Biochemist: The target is a DUF488 domain-containing protein from the Terrabacteria group, and the binder is a 64-residue minibinder.

Target sequence: MRVYTIGVYGWSAEHFITRLREEGVEMVVDTRQRRGVRGKEYRFANSLALQNLLRQHGIAYKYIKALAPPVSIRRVQKQIDTAGRVRKRDRESLSSDYITQYERLVLDRYDWSELEEIRKSGIQSIALLCVERNPEACHRSLIACRLQKIYGVEVYHLTP

Starting binder: RPPPPRRSGPPATDDEAEDVQDFLVERLGFTEDEVIAAIYEYLPDADNYSSADMIEAARLWRAR

Predicted starting complex, target first:
Amino acid sequence: MRVYTIGVYGWSAEHFITRLREEGVEMVVDTRQRRGVRGKEYRFANSLALQNLLRQHGIAYKYIKALAPPVSIRRVQKQIDTAGRVRKRDRESLSSDYITQYERLVLDRYDWSELEEIRKSGIQSIALLCVERNPEACHRSLIACRLQKIYGVEVYHLTP
Amino acid sequence: RPPPPRRSGPPATDDEAEDVQDFLVERLGFTEDEVIAAIYEYLPDADNYSSADMIEAARLWRAR
Repeated sequence: MRVYTIGVYGWSAEHFITRLREEGVEMVVDTRQRRGVRGKEYRFANSLALQNLLRQHGIAYKYIKALAPPVSIRRVQKQIDTAGRVRKRDRESLSSDYITQYERLVLDRYDWSELEEIRKSGIQSIALLCVERNPEACHRSLIACRLQKIYGVEVYHLTP
Repeated sequence: RPPPPRRSGPPATDDEAEDVQDFLVERLGFTEDEVIAAIYEYLPDADNYSSADMIEAARLWRAR
């Protein structure tokens, strides 16, 4: 199994779907706490719009909210962003406290059998979706790292 | 569907916009897809609306 990561910021609908198709991604796994993105350019990534776009191109979709960061963890990173006057769309990295809490409270507790069922269904490539431009600013990189540790998967970060 | 509300007051911060989404879901019974439709798709420039305007937009959207 190959694991891709992809964000929303910096993509157009056309570039987003073309890149997923070029890489042979078979399923997008949505890990967002909120599946809406502000900005007209990013309407393609809003819940139903994204599901329709993927379906039109034969790419499966699965929403795993259990992998989304809880509000308490996100508030820690927001305080750091606010103090540095950094917007979420401009963030370059996650704090060490965020990383530690996300791993402990989410990744250590997650029942990975959902992803095993995806693999058993014959899917050989997935893309983990969140919104941030830089994978290192997003929990998707932490999920990908844990999958590599558990299953030895190849990981590829797709950037615009 | 009625026109979106006029912009009034300062635009919501990201934190305030999240609070509005939580309010709509928790207090007014919106689903996530309804929030997305009412705030991010119904409003032309959601980034430029106050919290009060976003709540009014959601009420107008639902009243269709």

What is the site like?

Structural biologist: It is rich in positive charge. A target loop carries Arg34, Arg35 and Arg38, and a nearby helix adds Arg74 and Lys78. The binder faces them mainly with two acidic helices. Every structure and binding effect we discuss is inferred by computation, not observed in an experiment.

Biochemist: In what direction, if any, would the binder swap Asp22Glu move binding?

Structural biologist: In neither; predicted binding stays put. Asp22, in the first helix, forms a salt bridge with target Arg34, whereas the longer glutamate pairs with target Arg74. Binder Val25 gains contact with target Arg34, while binder Glu18 loses its bridge to target Lys78. It looks like an even trade, and the starting sequence remains our working design.

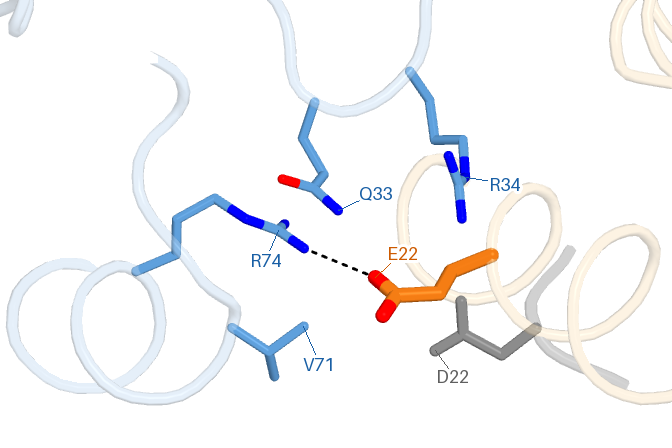
Asp22Glu near target Arg34 and Arg74, with the old side chain gray, the new one orange and target residues blue. Throughout, dashed lines are the polar contacts of just the one model drawn; the discussion ignores those that don't recur across predictions.

Biochemist: What's the likely effect of Glu32Arg?

Structural biologist: A predicted loss in binding. Glu32, in the second helix, lies against target Arg35, pairs with its charge and hydrogen-bonds to its backbone. The mutant cannot be placed reliably on the target, plausibly because arginine turns that attraction into repulsion.

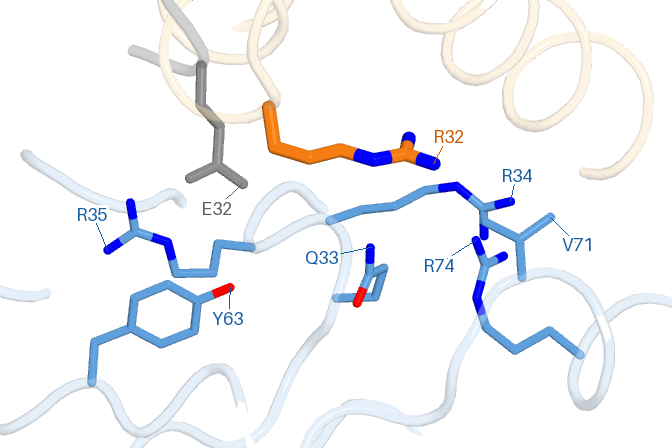
Glu32Arg with target Arg34, Arg35 and Tyr63.

Biochemist: Does the mutant with Asp14Thr and Glu41Gln gain or lose affinity relative to the working design?

Structural biologist: It is predicted to lose affinity. Binder Asp14 ordinarily bridges to target Arg38, while binder Glu41 hydrogen-bonds to target Asn46 and, through its own backbone, to target Arg43. Removing two acids may reduce attraction to this basic site, but the new contacts are uncertain and neither swap can be singled out.

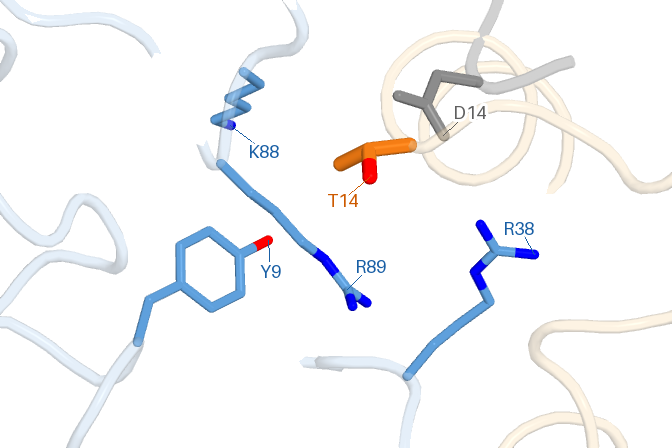
Asp14Thr with target Arg38, Lys88 and Arg89.

Biochemist: Say we engineer Asp14Pro into the binder. Gain, loss, or no real change?

Structural biologist: No real change is predicted. Proline gives up the salt bridge and only grazes target Arg38, so that bridge seems dispensable here. The position lies near the start of the first helix, where proline is often tolerated.

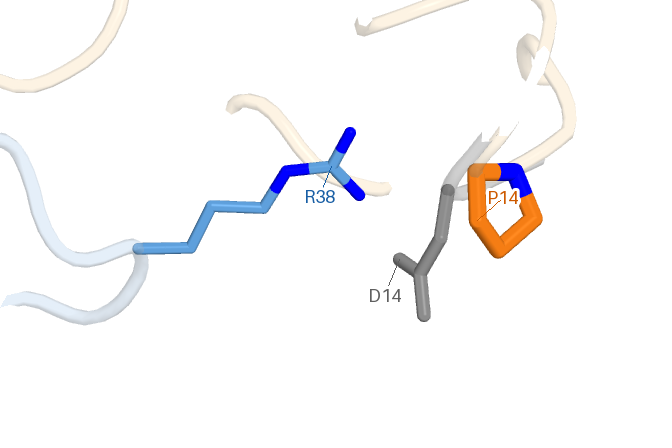
Asp14Pro beside target Arg38.

Biochemist: Asp14Ala with Glu32Arg: keep or toss?

Structural biologist: Toss; modelled binding worsens sharply, with no dependable bound arrangement. The acids that pair with target Arg38 and Arg35 are both gone. The drop exceeds that for Glu32Arg alone, suggesting that changing Asp14 carries a cost once the other charge is reversed.

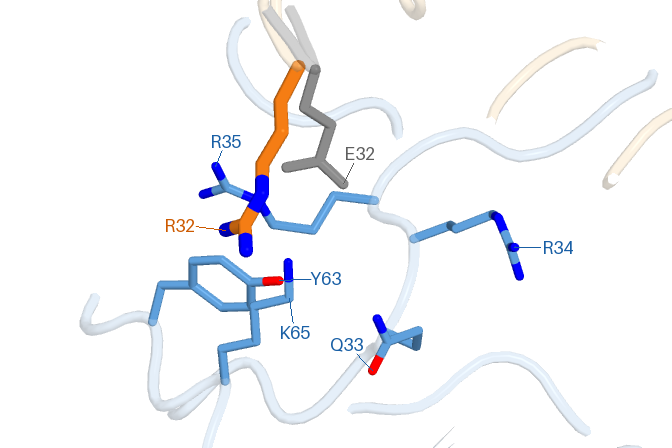
Glu32Arg, overlaid on the earlier design's pose, with target Arg34, Arg35 and Lys65.

Biochemist: Up, down, or flat: binding after Asp45Tyr?

Structural biologist: Flat, by prediction. Asp45 sits in a binder loop without a regular partner. Tyrosine rests against target Lys40, but binder Asp47 loses its bridge to target Arg38, perhaps cancelling the benefit.

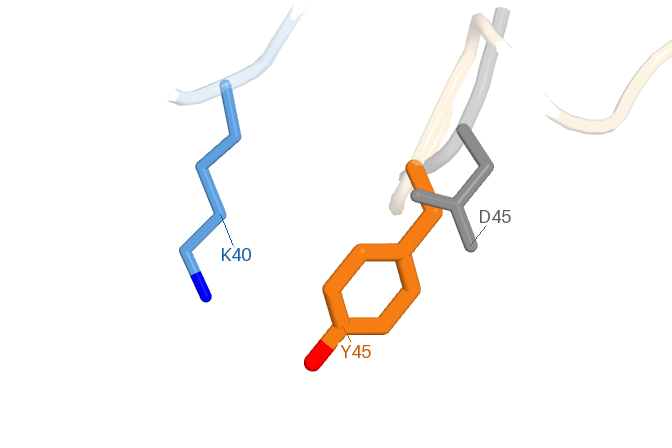
Asp45Tyr beside target Lys40.

Biochemist: Which way, if any, would Ala12Ser with Glu32Gly move binding?

Structural biologist: Downward, in the prediction, and the mutant's placement is unclear. Binder Ala12, in a loop, only brushes target Arg38. Glycine removes the acid facing target Arg35 and tends to destabilize helices, so I suspect that swap more, though the pair doesn't separate them.

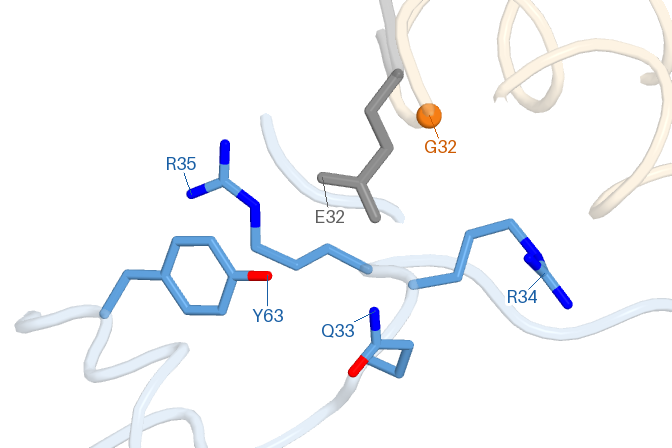
Glu32Gly with target Arg34 and Arg35.

Biochemist: What's the likely effect of Glu32Gln with Ile36Met?

Structural biologist: Weaker binding is expected. Glutamine keeps roughly glutamate's shape but has no charge to offer target Arg35. Binder Ile36, a helical turn along, fits against target Gly36 and Asn46, where flexible methionine might sit less snugly. Either could matter, and there is no trustworthy structure to consult.

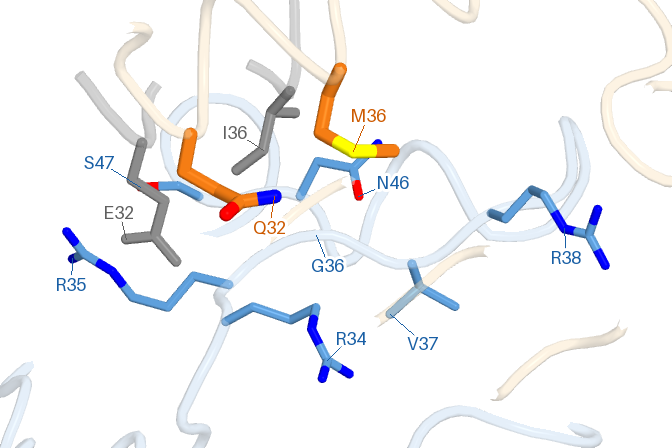
Glu32Gln and Ile36Met with target Arg35, Gly36 and Asn46.

Biochemist: Does Gln21Glu with Ala46Trp gain or lose affinity?

Structural biologist: Neither, as computed. Binder position 21 leans on target Arg34 with either side chain. In the binder loop, Ala46 scarcely reaches target Arg38, whereas tryptophan covers target Val37, Arg38 and Gly39, and binder Asp47 adds a backbone hydrogen bond to that arginine. The extra contact brings no evident benefit, so neither swap is kept.

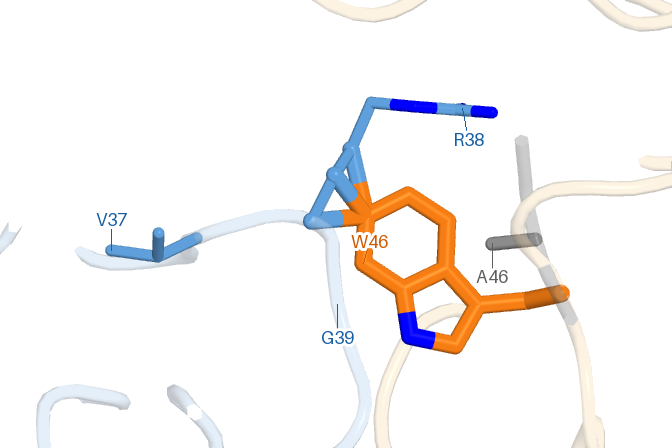
Ala46Trp with target Val37, Arg38 and Gly39.

Biochemist: Say we introduce Asp14Leu and Tyr40Ser. Gain, loss, or no real change?

Structural biologist: A predicted loss, with the new geometry unresolved. Tyr40, in the binder's second helix, lies across target Gly36, Val37 and Arg38, a span too broad for serine. Leucine also removes the bridge to target Arg38. Since proline is tolerated at 14, the missing ring is my likelier suspect.

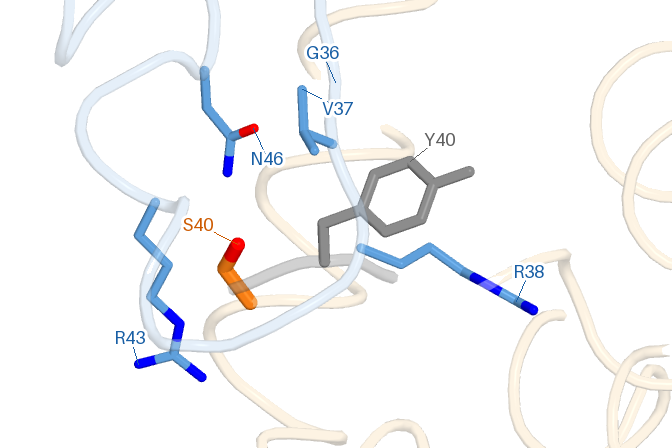
Tyr40Ser, overlaid on the earlier design's pose, with target Gly36, Val37 and Arg38.

Biochemist: Glu18Tyr with Asp33Thr: keep or toss?

Structural biologist: Toss; predicted binding falls a long way, and no convincing complex emerges. Glu18, in the binder's first helix, bridges to target Arg34, Arg74 and Lys78, which neutral tyrosine cannot do. Asp33, in the second, hydrogen-bonds to target Ser47 and touches target Leu48. Disturbing both helices' contacts may explain the size of the fall.

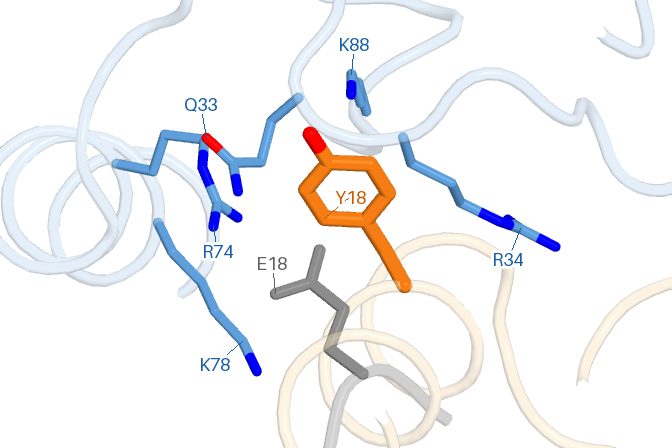
Glu18Tyr with target Arg34, Arg74 and Lys78.

Biochemist: Up, down, or flat after Glu32Tyr with Asp47Gln?

Structural biologist: Down, as modelled. The swaps remove the charged partner of target Arg35 and a loop acid that lies against target Arg38 and bridges to it. Lost charge pairing is a reasonable guess, although the mutant's own contacts can't be established.

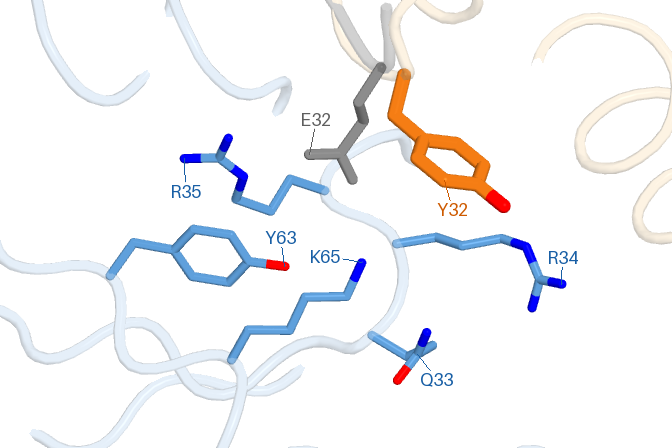
Glu32Tyr, overlaid on the earlier design's pose, with target Arg34, Arg35 and Tyr63.

Biochemist: In what direction, if any, would Glu32Asp with Ala46Gly move binding?

Structural biologist: Upward, by prediction, and this becomes the working design. Where glutamate engages target Arg35, the shorter aspartate touches and bridges to both Arg34 and Arg35. Binder position 46 shifts from grazing target Arg38 to grazing Gly39. Binder Glu26 gains a bridge to target Lys65, and binder Glu18 and Val25 settle against target Arg74 and Arg34 respectively. In exchange, binder Tyr40 leaves target Gly36 and Arg38, and binder Asp47 loses its bridge. An acid shared between two arginines is an appealing explanation, but the glycine may contribute too.

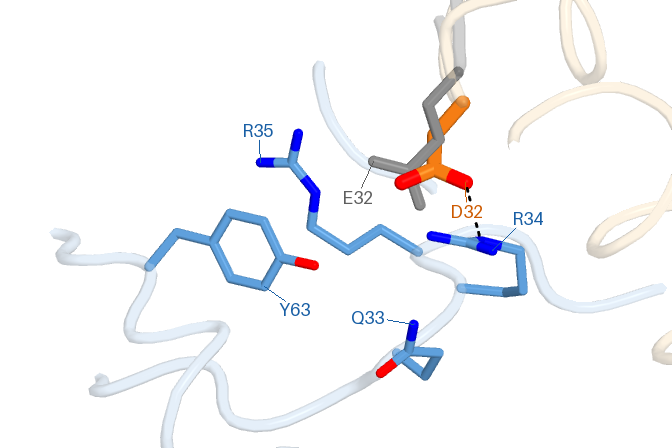
Glu32Asp with target Arg34 and Arg35.

Biochemist: What's the likely effect of Gln21Leu on that design?

Structural biologist: A predicted loss. Leucine still rests on target Arg34, but binder Glu26 loses its bridges to target Arg34 and Lys65, and binder Glu18 no longer presses against target Arg74. New contacts, including a bridge from binder Asp32 to target Lys65, apparently don't compensate. A polar side chain may suit these charged surroundings better.

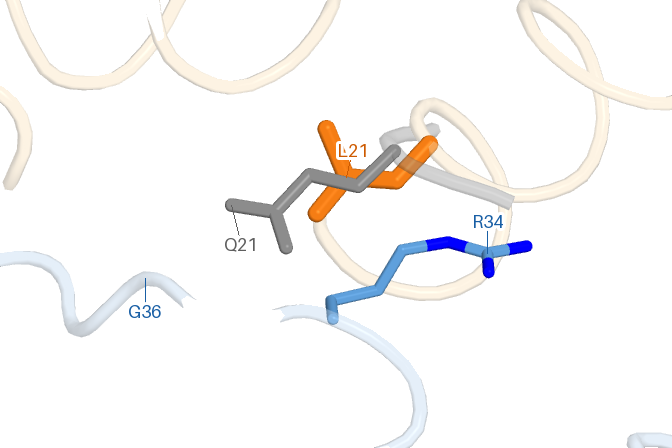
Gln21Leu with target Arg34 and Gly36.

Biochemist: Does Asp32Thr with Asp33Tyr gain or lose affinity against the working design?

Structural biologist: It loses a great deal of predicted affinity, and its position on the target becomes uncertain. Threonine cannot form the bridges to target Arg34 and Arg35. Binder Asp33 hydrogen-bonds to target Ser47 and the backbone of target Leu48, a close fit that bulky tyrosine probably disrupts.

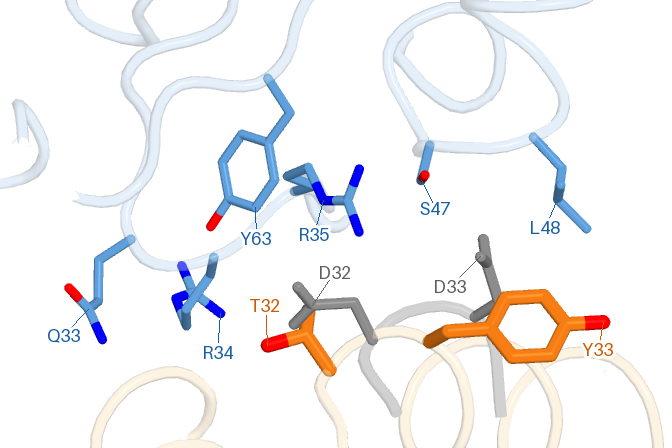
Asp32Thr and Asp33Tyr with target Arg34, Arg35, Ser47 and Leu48.

Biochemist: Say we put in Gln21Glu and Asp33Gln. Gain, loss, or no real change?

Structural biologist: A large computed loss, without a reliable structure. Binder Gln21 contacts target Arg34, and glutamate there is tolerated alongside Ala46Trp in the starting design. Suspicion therefore falls on Asp33Gln, whose longer, neutral side chain may miss the hydrogen bonds to target Ser47 and Leu48, though no mutant isolates it.

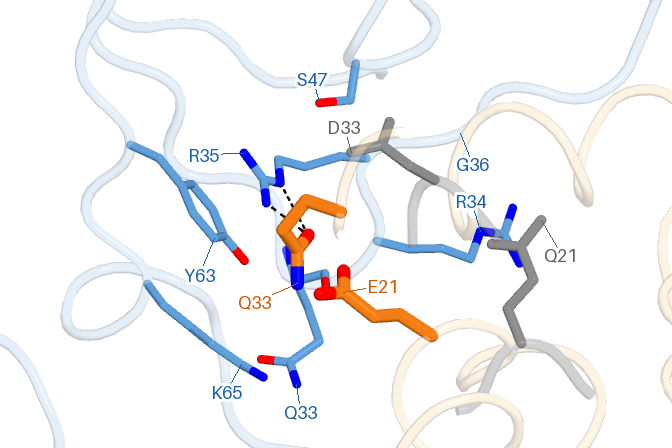
Asp33Gln and Gln21Glu with target Arg34, Gly36 and Ser47.

Biochemist: Leu43Phe: keep or toss?

Structural biologist: Keep; predicted binding improves, and the swap joins the working design. Neither side chain makes lasting contact with the target, but the binder loop around it changes partners. Its Gly46 makes a backbone-to-backbone hydrogen bond with target Gly39, and its Asp47 touches that glycine and regains the bridge to target Arg38. Binder Ala17 and Asp45 lose contact with target Arg38 and Lys40 respectively. Phenylalanine may act indirectly, by shaping the loop.

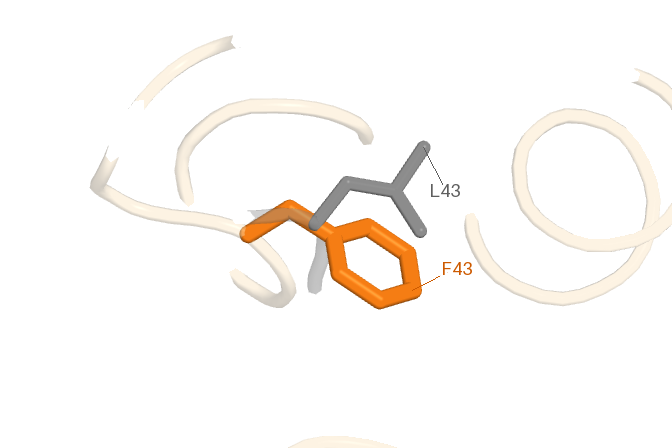
Leu43Phe, with no target residue near enough to be drawn.

Biochemist: Up, down, or flat after Ser51Thr?

Structural biologist: Flat, as modelled. Neither serine nor threonine consistently reaches the target from this spot in the third helix, and the working design stays as it is.

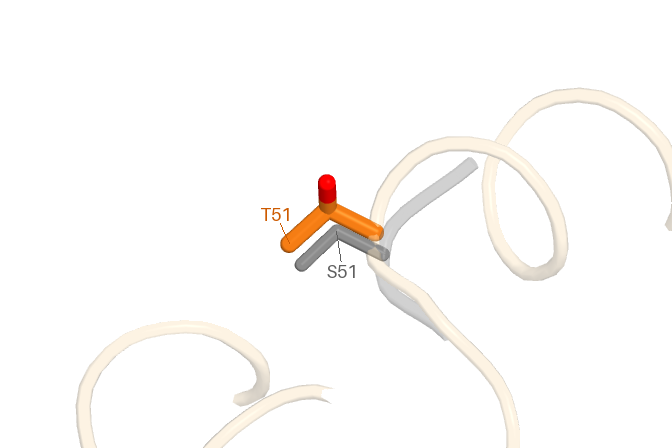
Ser51Thr, with no target residue close enough to show.

Biochemist: Which way, if any, would Ala17Gln with Asp53Gln move binding?

Structural biologist: Upward, in the prediction, so both are carried forward. Ala17, in the first helix, hardly reaches target Arg38, while the longer glutamine lies against it. Position 53, in the third helix, has no steady target partner before or after. Binder Asp45 gains a backbone-to-backbone hydrogen bond with target Lys40, and binder Asp47 escapes the like charge of target Glu41, though binder Asp32 loses a hydrogen bond to the backbone of target Arg35. Gln17 offers the more direct explanation, but the credit belongs to the pair.

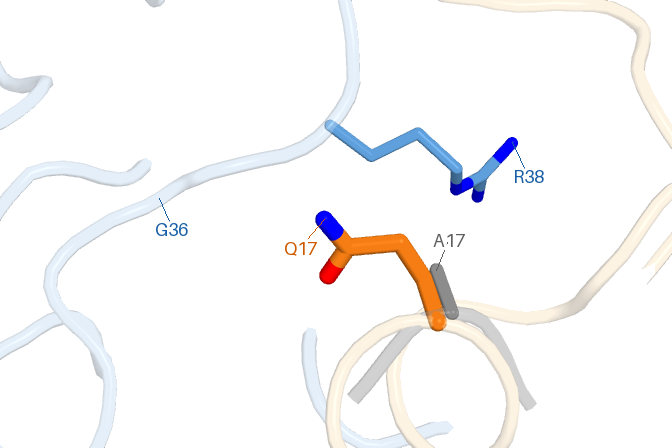
Ala17Gln with target Gly36 and Arg38.

Biochemist: Which design comes out best overall?

Structural biologist: The one combining Ala17Gln, Glu32Asp, Leu43Phe, Ala46Gly and Asp53Gln. Its predicted binding is far better than the starting design's, and its interface is modelled with confidence.

Final binder: RPPPPRRSGPPATDDEQEDVQDFLVERLGFTDDEVIAAIYEYFPDGDNYSSAQMIEAARLWRAR

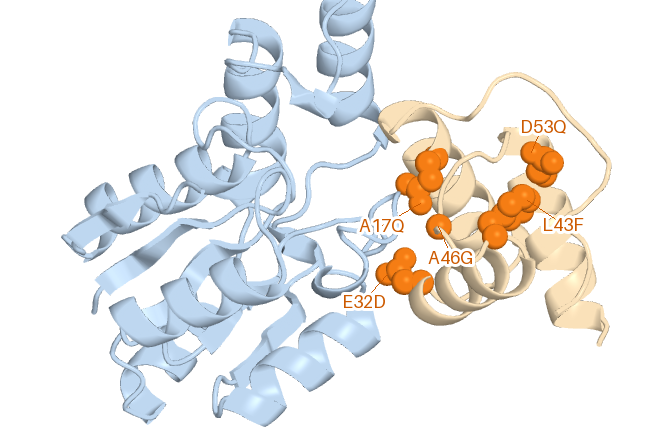
The whole final complex, with the target pale blue, the binder pale orange and side chains that differ from the start as orange spheres.

Biochemist: So what does this target want from a binder?

Structural biologist: The predictions favor well-placed acids. On the binder's first helix, Glu18, Asp19, Asp22 and Glu26 collectively meet target Arg34, Lys65, Arg74, Lys78 and Lys88. On the second, Asp32 pairs with target Arg34 and Arg35, while Asp33 hydrogen-bonds to target Ser47 and Leu48.

Around those charges, they favor glutamines at binder positions 17 and 21 lying against target arginines, with the binder's hydrophobic Ile36 and aromatic Tyr40 retained. They also favor a binder loop with phenylalanine at 43, backbone pairing with target Gly39 and Lys40, and an acid at 47 facing target Arg38.

They argue against arginine at binder position 32 and leucine at 21. Every mutant lacking the acid at 18, 32 or 33 also fares worse, although most carry a second swap. Added aromatic bulk at 45 or 46 makes more contact without a predicted gain, so the placement of charges and backbone seems to count for more than the amount of surface covered.